Client: The target is a bacterial toxin YdaT domain-containing protein from Chitinimonas arctica.

Target sequence: MPGERMYRMTHSPSEILRTELENWRKDAGWSQETLTATVVEAHFALAAEVSTEITFQRGRDAYQDMRTNKTRLYRWLSVDSADPALPADMVPSILAALPVERRLRAAMAMLGDACQLSIMPRHAKCEGLNVLDLVAETNKEASEGTQALVSLARNPTPEAARKALSEVTHAEAAFHHARVEIEASIAEEDHDPA

Starting minibinder: GLSPEERRGREILEVLAEGIPDAEPPQRNIAFLLVWMANDMPHEEIEERIREIGPDQADEYIALFRRLVAIQRRRERRRAS

Modelled complex:
């Protein structure tokens, strides 16, 4: 199978986010209301209603509020040019609601490809440098990435390609984490030598 | 009759009235969304999301969620019998 990208550089952020949200919802078997609830939940978890002045209904009739929120989100995601455009300030909340693999794919399509950057998930912060933990993490993730590439080579389907992308992405994150921890350790030595 | 969505929403409002009768609107709306989501996704996933939203309040929200789900299940059993 050709290694065709799921998104092109001409896809808008709205198109990318709509596609990822709707594919996720359909794969999970959820109502639009449940998907909207996950986005609203992420929005509040980021405290984004304070910084963006975008908020969702939560004060009157819980059922009507849910329906209003769902309608608002889906108008933003609509392909209809008469509907309001997705506000830029909603992008972090939508990305945060997505599972990490979908979040990363969307962020790469929106920003990484245009800016020629790699975007990676952060690991939980660790106290101090632990080389044995870094070795264990990098070995595990590299092995999984390699096995997924072997599987893709043997059976080059879109599903095998998606799995290989996921596993290789995790391997990249593990090595990025190791680099960040090593850099931090070097900086600590330089800052506090005595 | 009521649509399936309207029926689901009204039942959840009755669950909330039983479980948190004096809740302020923000707490009531959060609880409504949690119970709605419980019909579409595994409860363990919802509990994980609660931990991500508010680690300082996660235990309180998880306890609330579990109580509301228990009320919902009891009401479903009564209708089935």
């Amino acid at each position: 199978m050709p290694g065709e990208r799921m998104y092109r550089m001409t896809h808008s952020p709205s198109e990318i986010l709509r596609t990822e949200l709707e594919n996720w919802r359909k794969d999970a078997g959820w109502s639009q209301e449940t998907l909207t609830a996950t986005v609203v939940e992420a929005h509040f978890a980021l405290a984004a209603e304070v910084s963006t002045e975008i908020t969702f209904q939560r004060g009157r009739d819980a059922y009507q509020d849910m329906r209003t929120n769902k309608t608002r989100l889906y108008r933003w995601l609509s392909v209809d040019s008469a509907d309001p455009a997705l506000p830029a300030d909603m992008v972090p909340s939508i990305l945060a609601a997505l599972p990490v693999e979908r979040r990363l794919r969307a962020a790469m399509a929106m920003l990484g490809d245009a800016c020629q950057l790699s975007i990676m998930p952060r690991h939980a912060k660790c106290e101090g440098l632990n080389v044995l933990d870094l070795v264990a993490e990098t070995n595990k993730e590299a092995s999984e990435g390699t096995q997924a590439l072997v599987s893709l080579a043997r059976n080059p389907t879109p599903e095998a390609a998606r799995k290989a992308l996921s596993e290789v992405t995790h391997a990249e994150a593990a090595f990025h984490h190791a680099r960040v921890e090593i850099e931090a350790s070097i900086a600590e030595e330089d800052h506090d030598p005595a | 009759g009521l649509s399936p969505e309207e029926r689901r929403g009204r039942e959840i409002l009755e669950v909330l009235a039983e479980g948190i009768p004096d809740a302020e609107p923000p707490q009531r709306n959060i609880a409504f969304l949690l119970v709605w989501m419980a019909n579409d996704m595994p409860h363990e996933e919802i509990e994980e999301r609660i931990r991500e939203i508010g680690p300082d309040q996660a235990d309180e929200y998880i306890a609330l969620f579990r109580r509301l789900v228990a009320i919902q299940r009891r009401r479903e059993r009564r209708r089935a019998s």

Consultant: All structures and binding effects here are predictions from computer-modelled interfaces, not measurements.

Client: What does F32M do? The binder's F32, in helix 2, rests against target A62, Y63 and M66.

Consultant: It is predicted to bind worse, with no reliable placement on the target. Flexible methionine probably cannot replace a broad, rigid ring on this hydrophobic patch. The starting design remains the incumbent, the best so far.

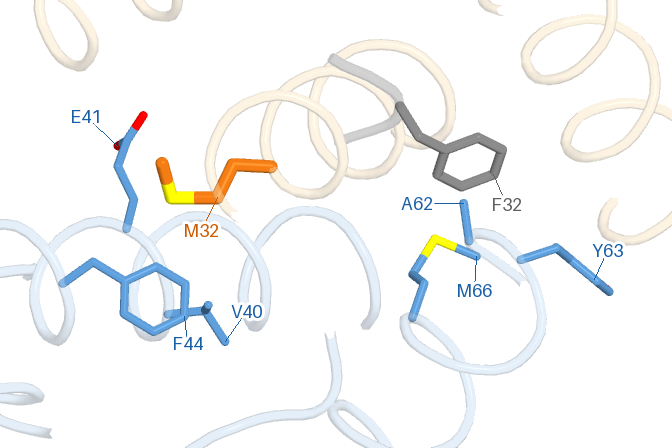
F32M (old side chain gray, new orange) is overlaid on the incumbent's pose near target A62, Y63 and M66 (blue). These views use one predicted model apiece and draw its polar contacts as dashes; the text follows the consensus of the predictions, so the two can differ.

Client: And L34H? That helix 2 leucine has no consistent target contact.

Consultant: Predicted binding is worse, and the mutant finds no dependable pose. The contacts don't explain why.

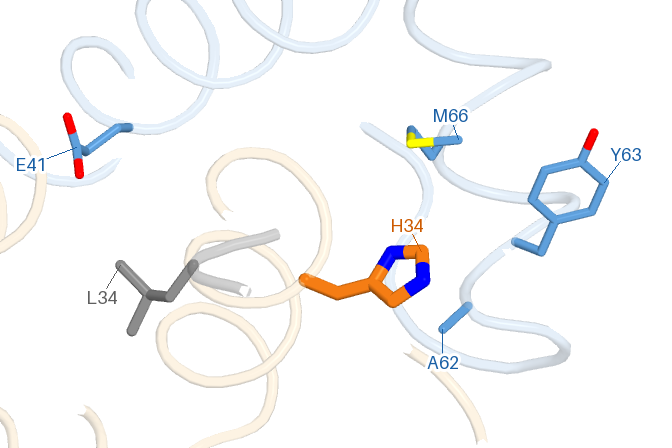
L34H is overlaid on the incumbent's pose near target E41, A62, Y63 and M66.

Client: How about W36Y? Binder W36, also in helix 2, hydrogen-bonds to target S31 and T34 and lies against E33, T34 and M66.

Consultant: This mutant is predicted to bind worse, its position uncertain. Tyrosine is smaller and places its hydrogen-bond donor differently, so it may not match tryptophan's mix of packing and polar contact.

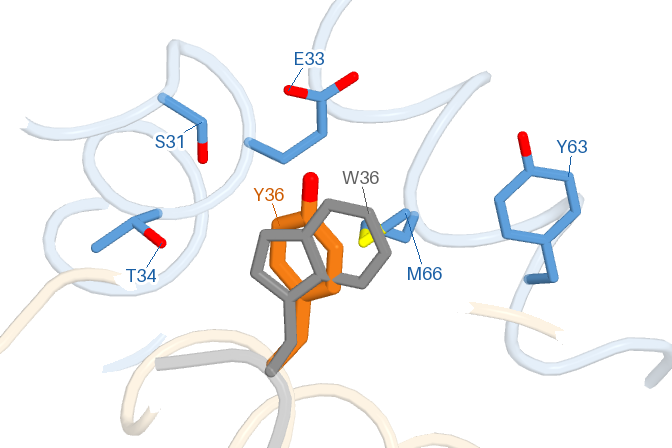
W36Y is overlaid on the incumbent's pose beside target S31, E33, T34 and M66.

Client: What if F32L replaces the ring touching target A62, Y63 and M66?

Consultant: Expect worse binding, with no convincing docked arrangement. Leucine and methionine are both oily, which suggests this patch needs size and flatness too.

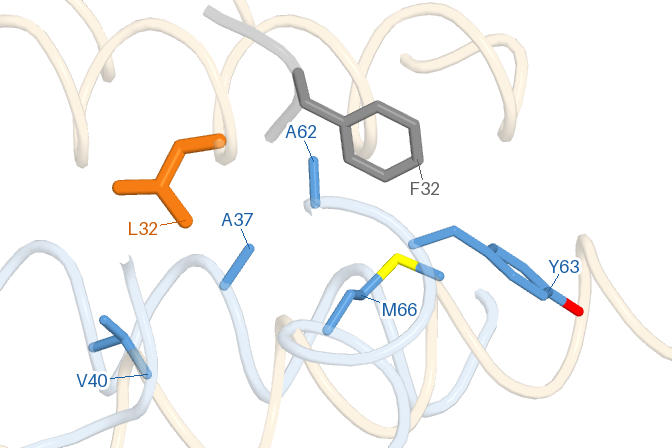
F32L is overlaid on the incumbent's pose facing target A62, Y63 and M66.

Client: Take R28Q+M41W. Binder R28 hydrogen-bonds to the backbone of target R60, and M41, in the loop after helix 2, touches target W30.

Consultant: The pair is predicted to bind worse and yields no trustworthy pose. Glutamine may fall short of that backbone, or tryptophan may crowd the target, but neither swap can be singled out.

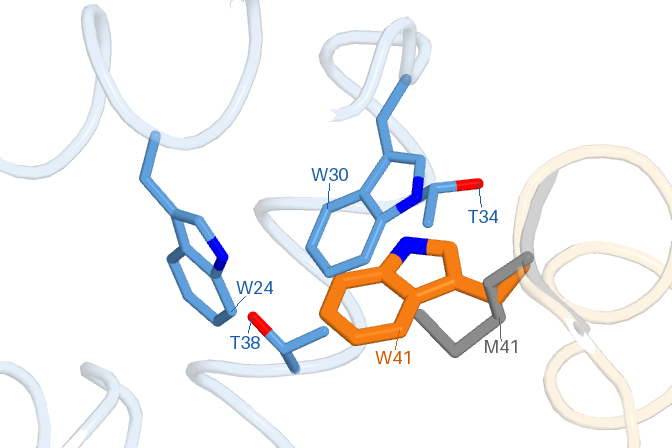
M41W is overlaid on the incumbent's pose near target W24, W30, T34 and T38.

Client: And P25L? This helix 2 proline sits against target G59.

Consultant: Worse binding is predicted, without a settled pose. A compact, rigid proline may fit that target loop more neatly. The starting design is still the incumbent.

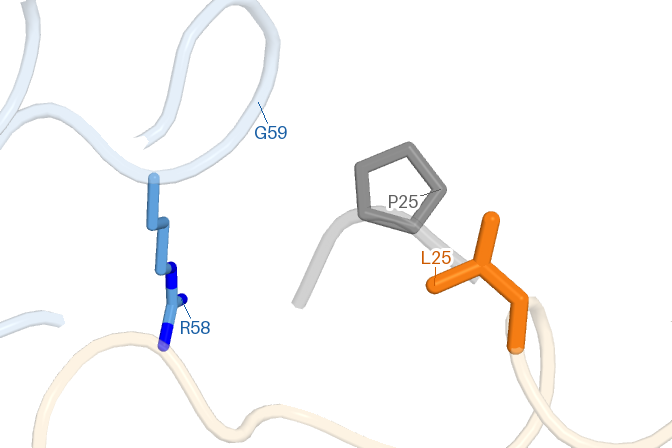
P25L is overlaid on the incumbent's pose beside target R58 and G59.

Client: What about D40E, at the end of helix 2? The aspartate hydrogen-bonds to target S31 and T34, makes a backbone hydrogen bond with W30, and nestles against W30 and T34.

Consultant: It is predicted to bind far better and becomes the incumbent. Glutamate keeps the same partners, while binder P26, I30 and L33 gain packing against target R58, F44 and V40, respectively. The extra methylene may let the helix settle more fully while preserving its hydrogen bonds.

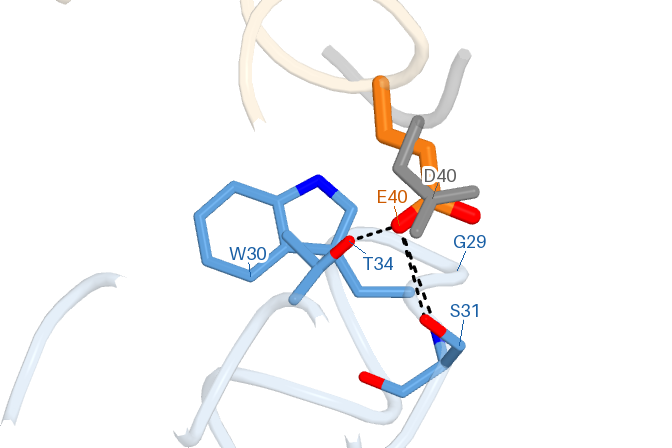
D40E is shown with target G29, W30, S31 and T34.

Client: How does E52R+I53F fare in helix 3? Binder E52 forms a salt bridge with target R103, and I53 touches target A42 and A45.

Consultant: Predicted binding is better, so both swaps join the incumbent. R52 gives up the salt bridge and has no regular partner, and binder E40 loses its packing against target W30. F53 keeps the alanines and also reaches target E41. Their small side chains plausibly leave room for a ring, though this mutant cannot apportion the credit.

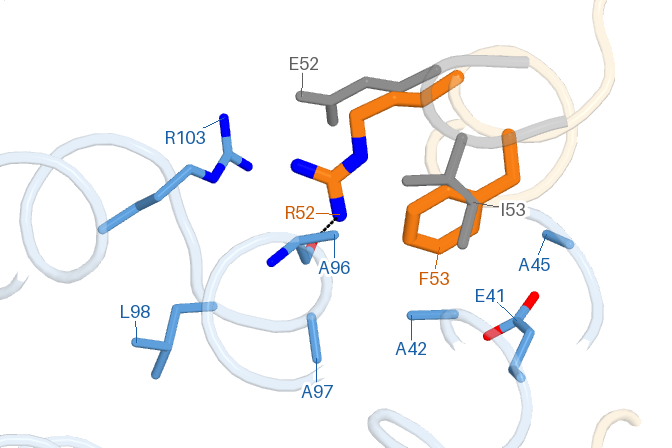
E52R+I53F is shown with target E41, A42, A45, A96 and R103.

Client: What happens with E40D? The binder's glutamate is hydrogen-bonded to target W30, S31 and T34.

Consultant: That mutant is predicted to bind far worse and has no reliable pose. The charge is unchanged, so reach is the likely issue. E40 stays.

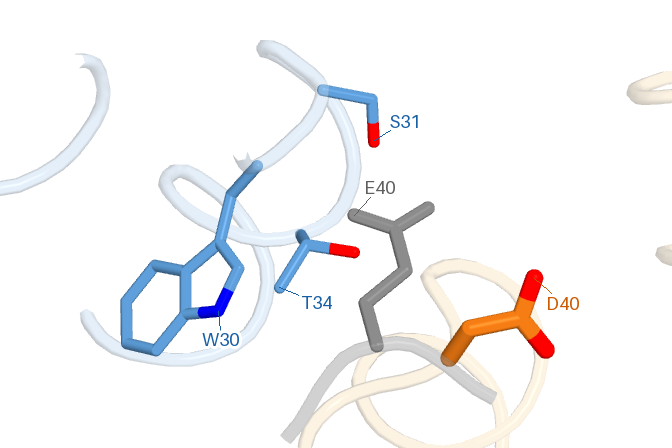
E40D is overlaid on the incumbent's pose beside target W30, S31 and T34.

Client: And G54H? This glycine, in the loop after helix 3, makes no lasting target contact.

Consultant: Better binding is predicted, making this the incumbent. Histidine lies against target A45, probably extending the surface covered by neighbouring F53. Binder E40 regains its packing against target W30, while binder L33 loses touch with target M66.

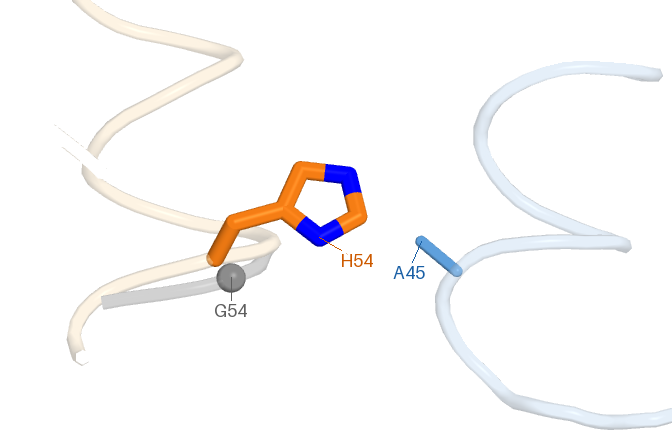
G54H is shown beside target A45.

Client: What about E40Y? Binder E40 packs against target W30 and T34 and hydrogen-bonds to W30, S31 and T34.

Consultant: It is predicted to bind about as well, so E40 remains. Tyrosine keeps the packing and the backbone bond with W30 but loses the bonds to S31 and T34. Binder E5 now hydrogen-bonds to target S31, and binder L33 reaches target E41 and F44, perhaps compensating. Length seems more important than charge here, since glutamate and tyrosine both outreach aspartate.

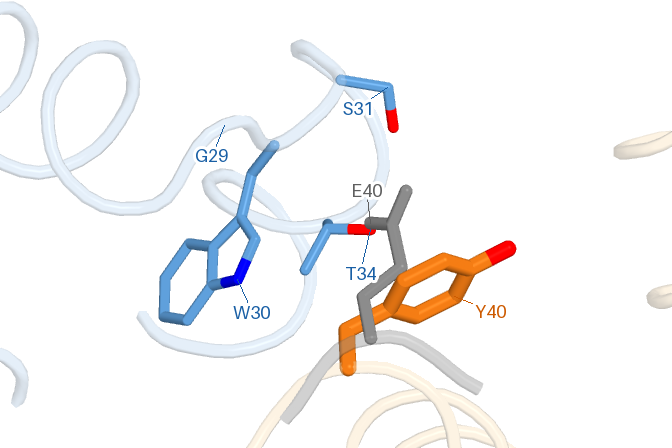
E40Y is shown with target G29, W30, S31 and T34.

Client: And F32V, where the binder's ring still covers target A62, Y63 and M66?

Consultant: The prediction is worse binding, so F32 stays. Valine only grazes A62, and binder W36 loses its hydrogen bond and packing with target T34. As with methionine and leucine, a smaller side chain seems to leave the patch underfilled.

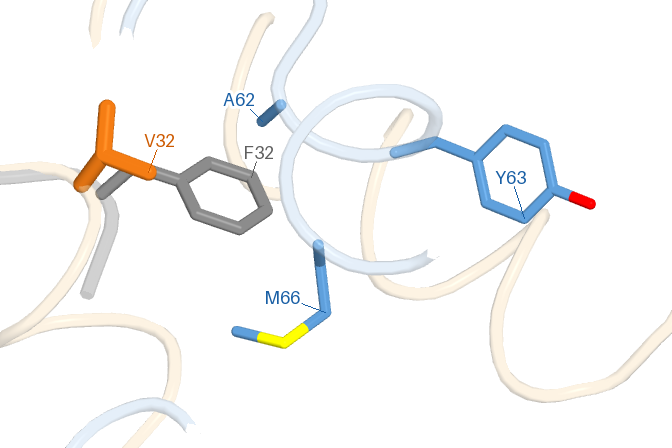
F32V is shown facing target A62, Y63 and M66.

Client: Consider L34H+E45S. Binder L34 now brushes target E41, and binder E45, in helix 3, skims target W24 and W30.

Consultant: Predicted binding is essentially unchanged, and neither swap is kept. H34 packs against and hydrogen-bonds to target E41, while S45 has no persistent contact. Binder W36 loses its hydrogen bond to target T34, so gains and losses may cancel. L34H alone was unfavorable earlier, but both the background and the accompanying swap differ here.

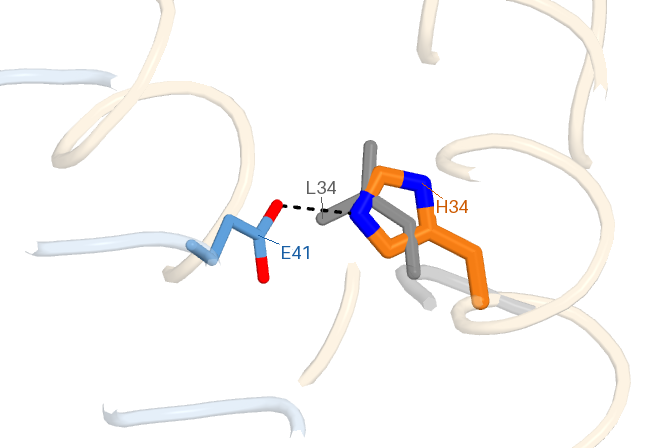
L34H is shown beside target E41.

Client: What does F53V do? The binder's ring now spans target E41, A42, A45 and A96.

Consultant: It is predicted to bind worse. Valine touches only E41, and a new hydrogen bond from binder H54 to that glutamate apparently cannot make up for the uncovered alanines. With the partner swap out of the comparison, this supports a role for bulk at position 53.

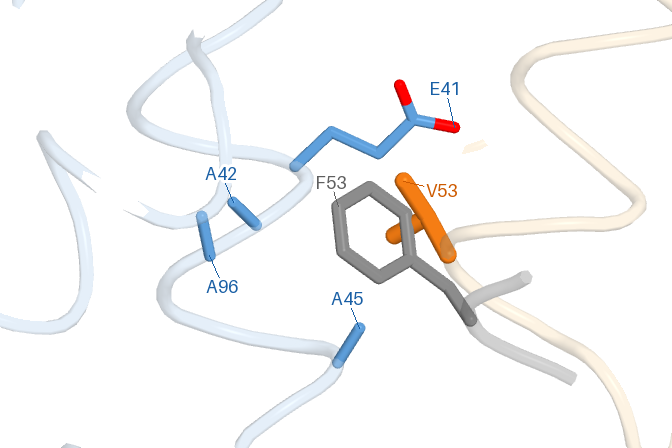
F53V is shown with target E41, A42, A45 and A96.

Client: And F53Y, for the same ring against target E41, A42, A45 and A96?

Consultant: Predicted binding is about level, so F53 stays. Tyrosine retains E41, A42 and A45 but not A96. The ring seems to do the work, with no evident benefit from the hydroxyl.

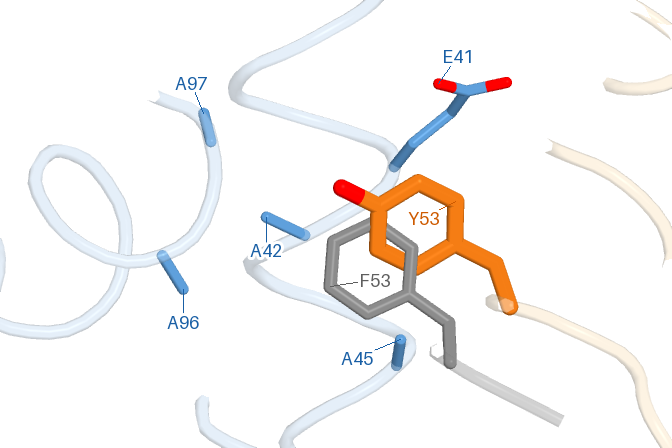
F53Y is shown with target E41, A42, A45, A96 and A97.

Client: Which design comes out best overall?

Consultant: The one carrying D40E+E52R+I53F+G54H. It is predicted to bind far better than the start, with a confidently modelled interface.

Final sequence: GLSPEERRGREILEVLAEGIPDAEPPQRNIAFLLVWMANEMPHEEIEERIRRFHPDQADEYIALFRRLVAIQRRRERRRAS

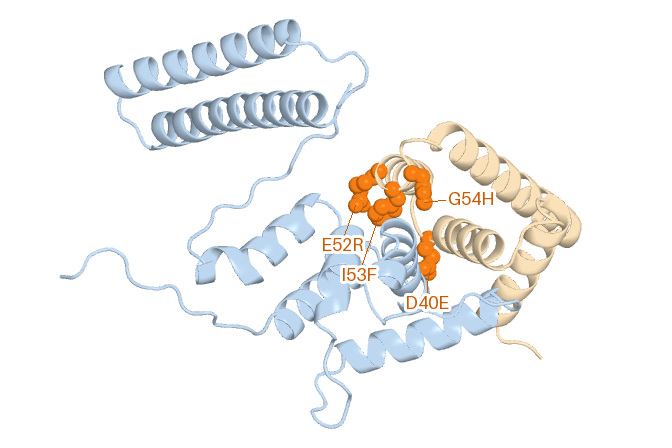
The final complex shows the target in pale blue and the binder in pale orange, with side chains that differ from the start as orange spheres.

Client: So what does this target want from a binder?

Consultant: The predictions favor large rings along helix 2: binder F32 over target A62, Y63 and M66, and binder W36 against target E33, T34, Y63 and M66. Binder position 40 needs reach toward target W30, S31 and T34, which glutamate or tyrosine supplies. Position 53 suits phenylalanine or tyrosine over target A42 and A45, with histidine at 54 extending the cover.

Binder L33 and M37 add packing around target A37, and binder R49 forms a salt bridge with target E41, though none was varied. Binder R52 hydrogen-bonds to the backbone of target A96 in the final model, but it sits near the like-charged R103 and its own value is unresolved.

On the binder, the predictions argue against smaller aliphatic side chains at 32, tyrosine at 36, aspartate at 40, valine at 53 and leucine at 25. Preserving shape and reach appears to count for more than simply adding a hydrogen bond.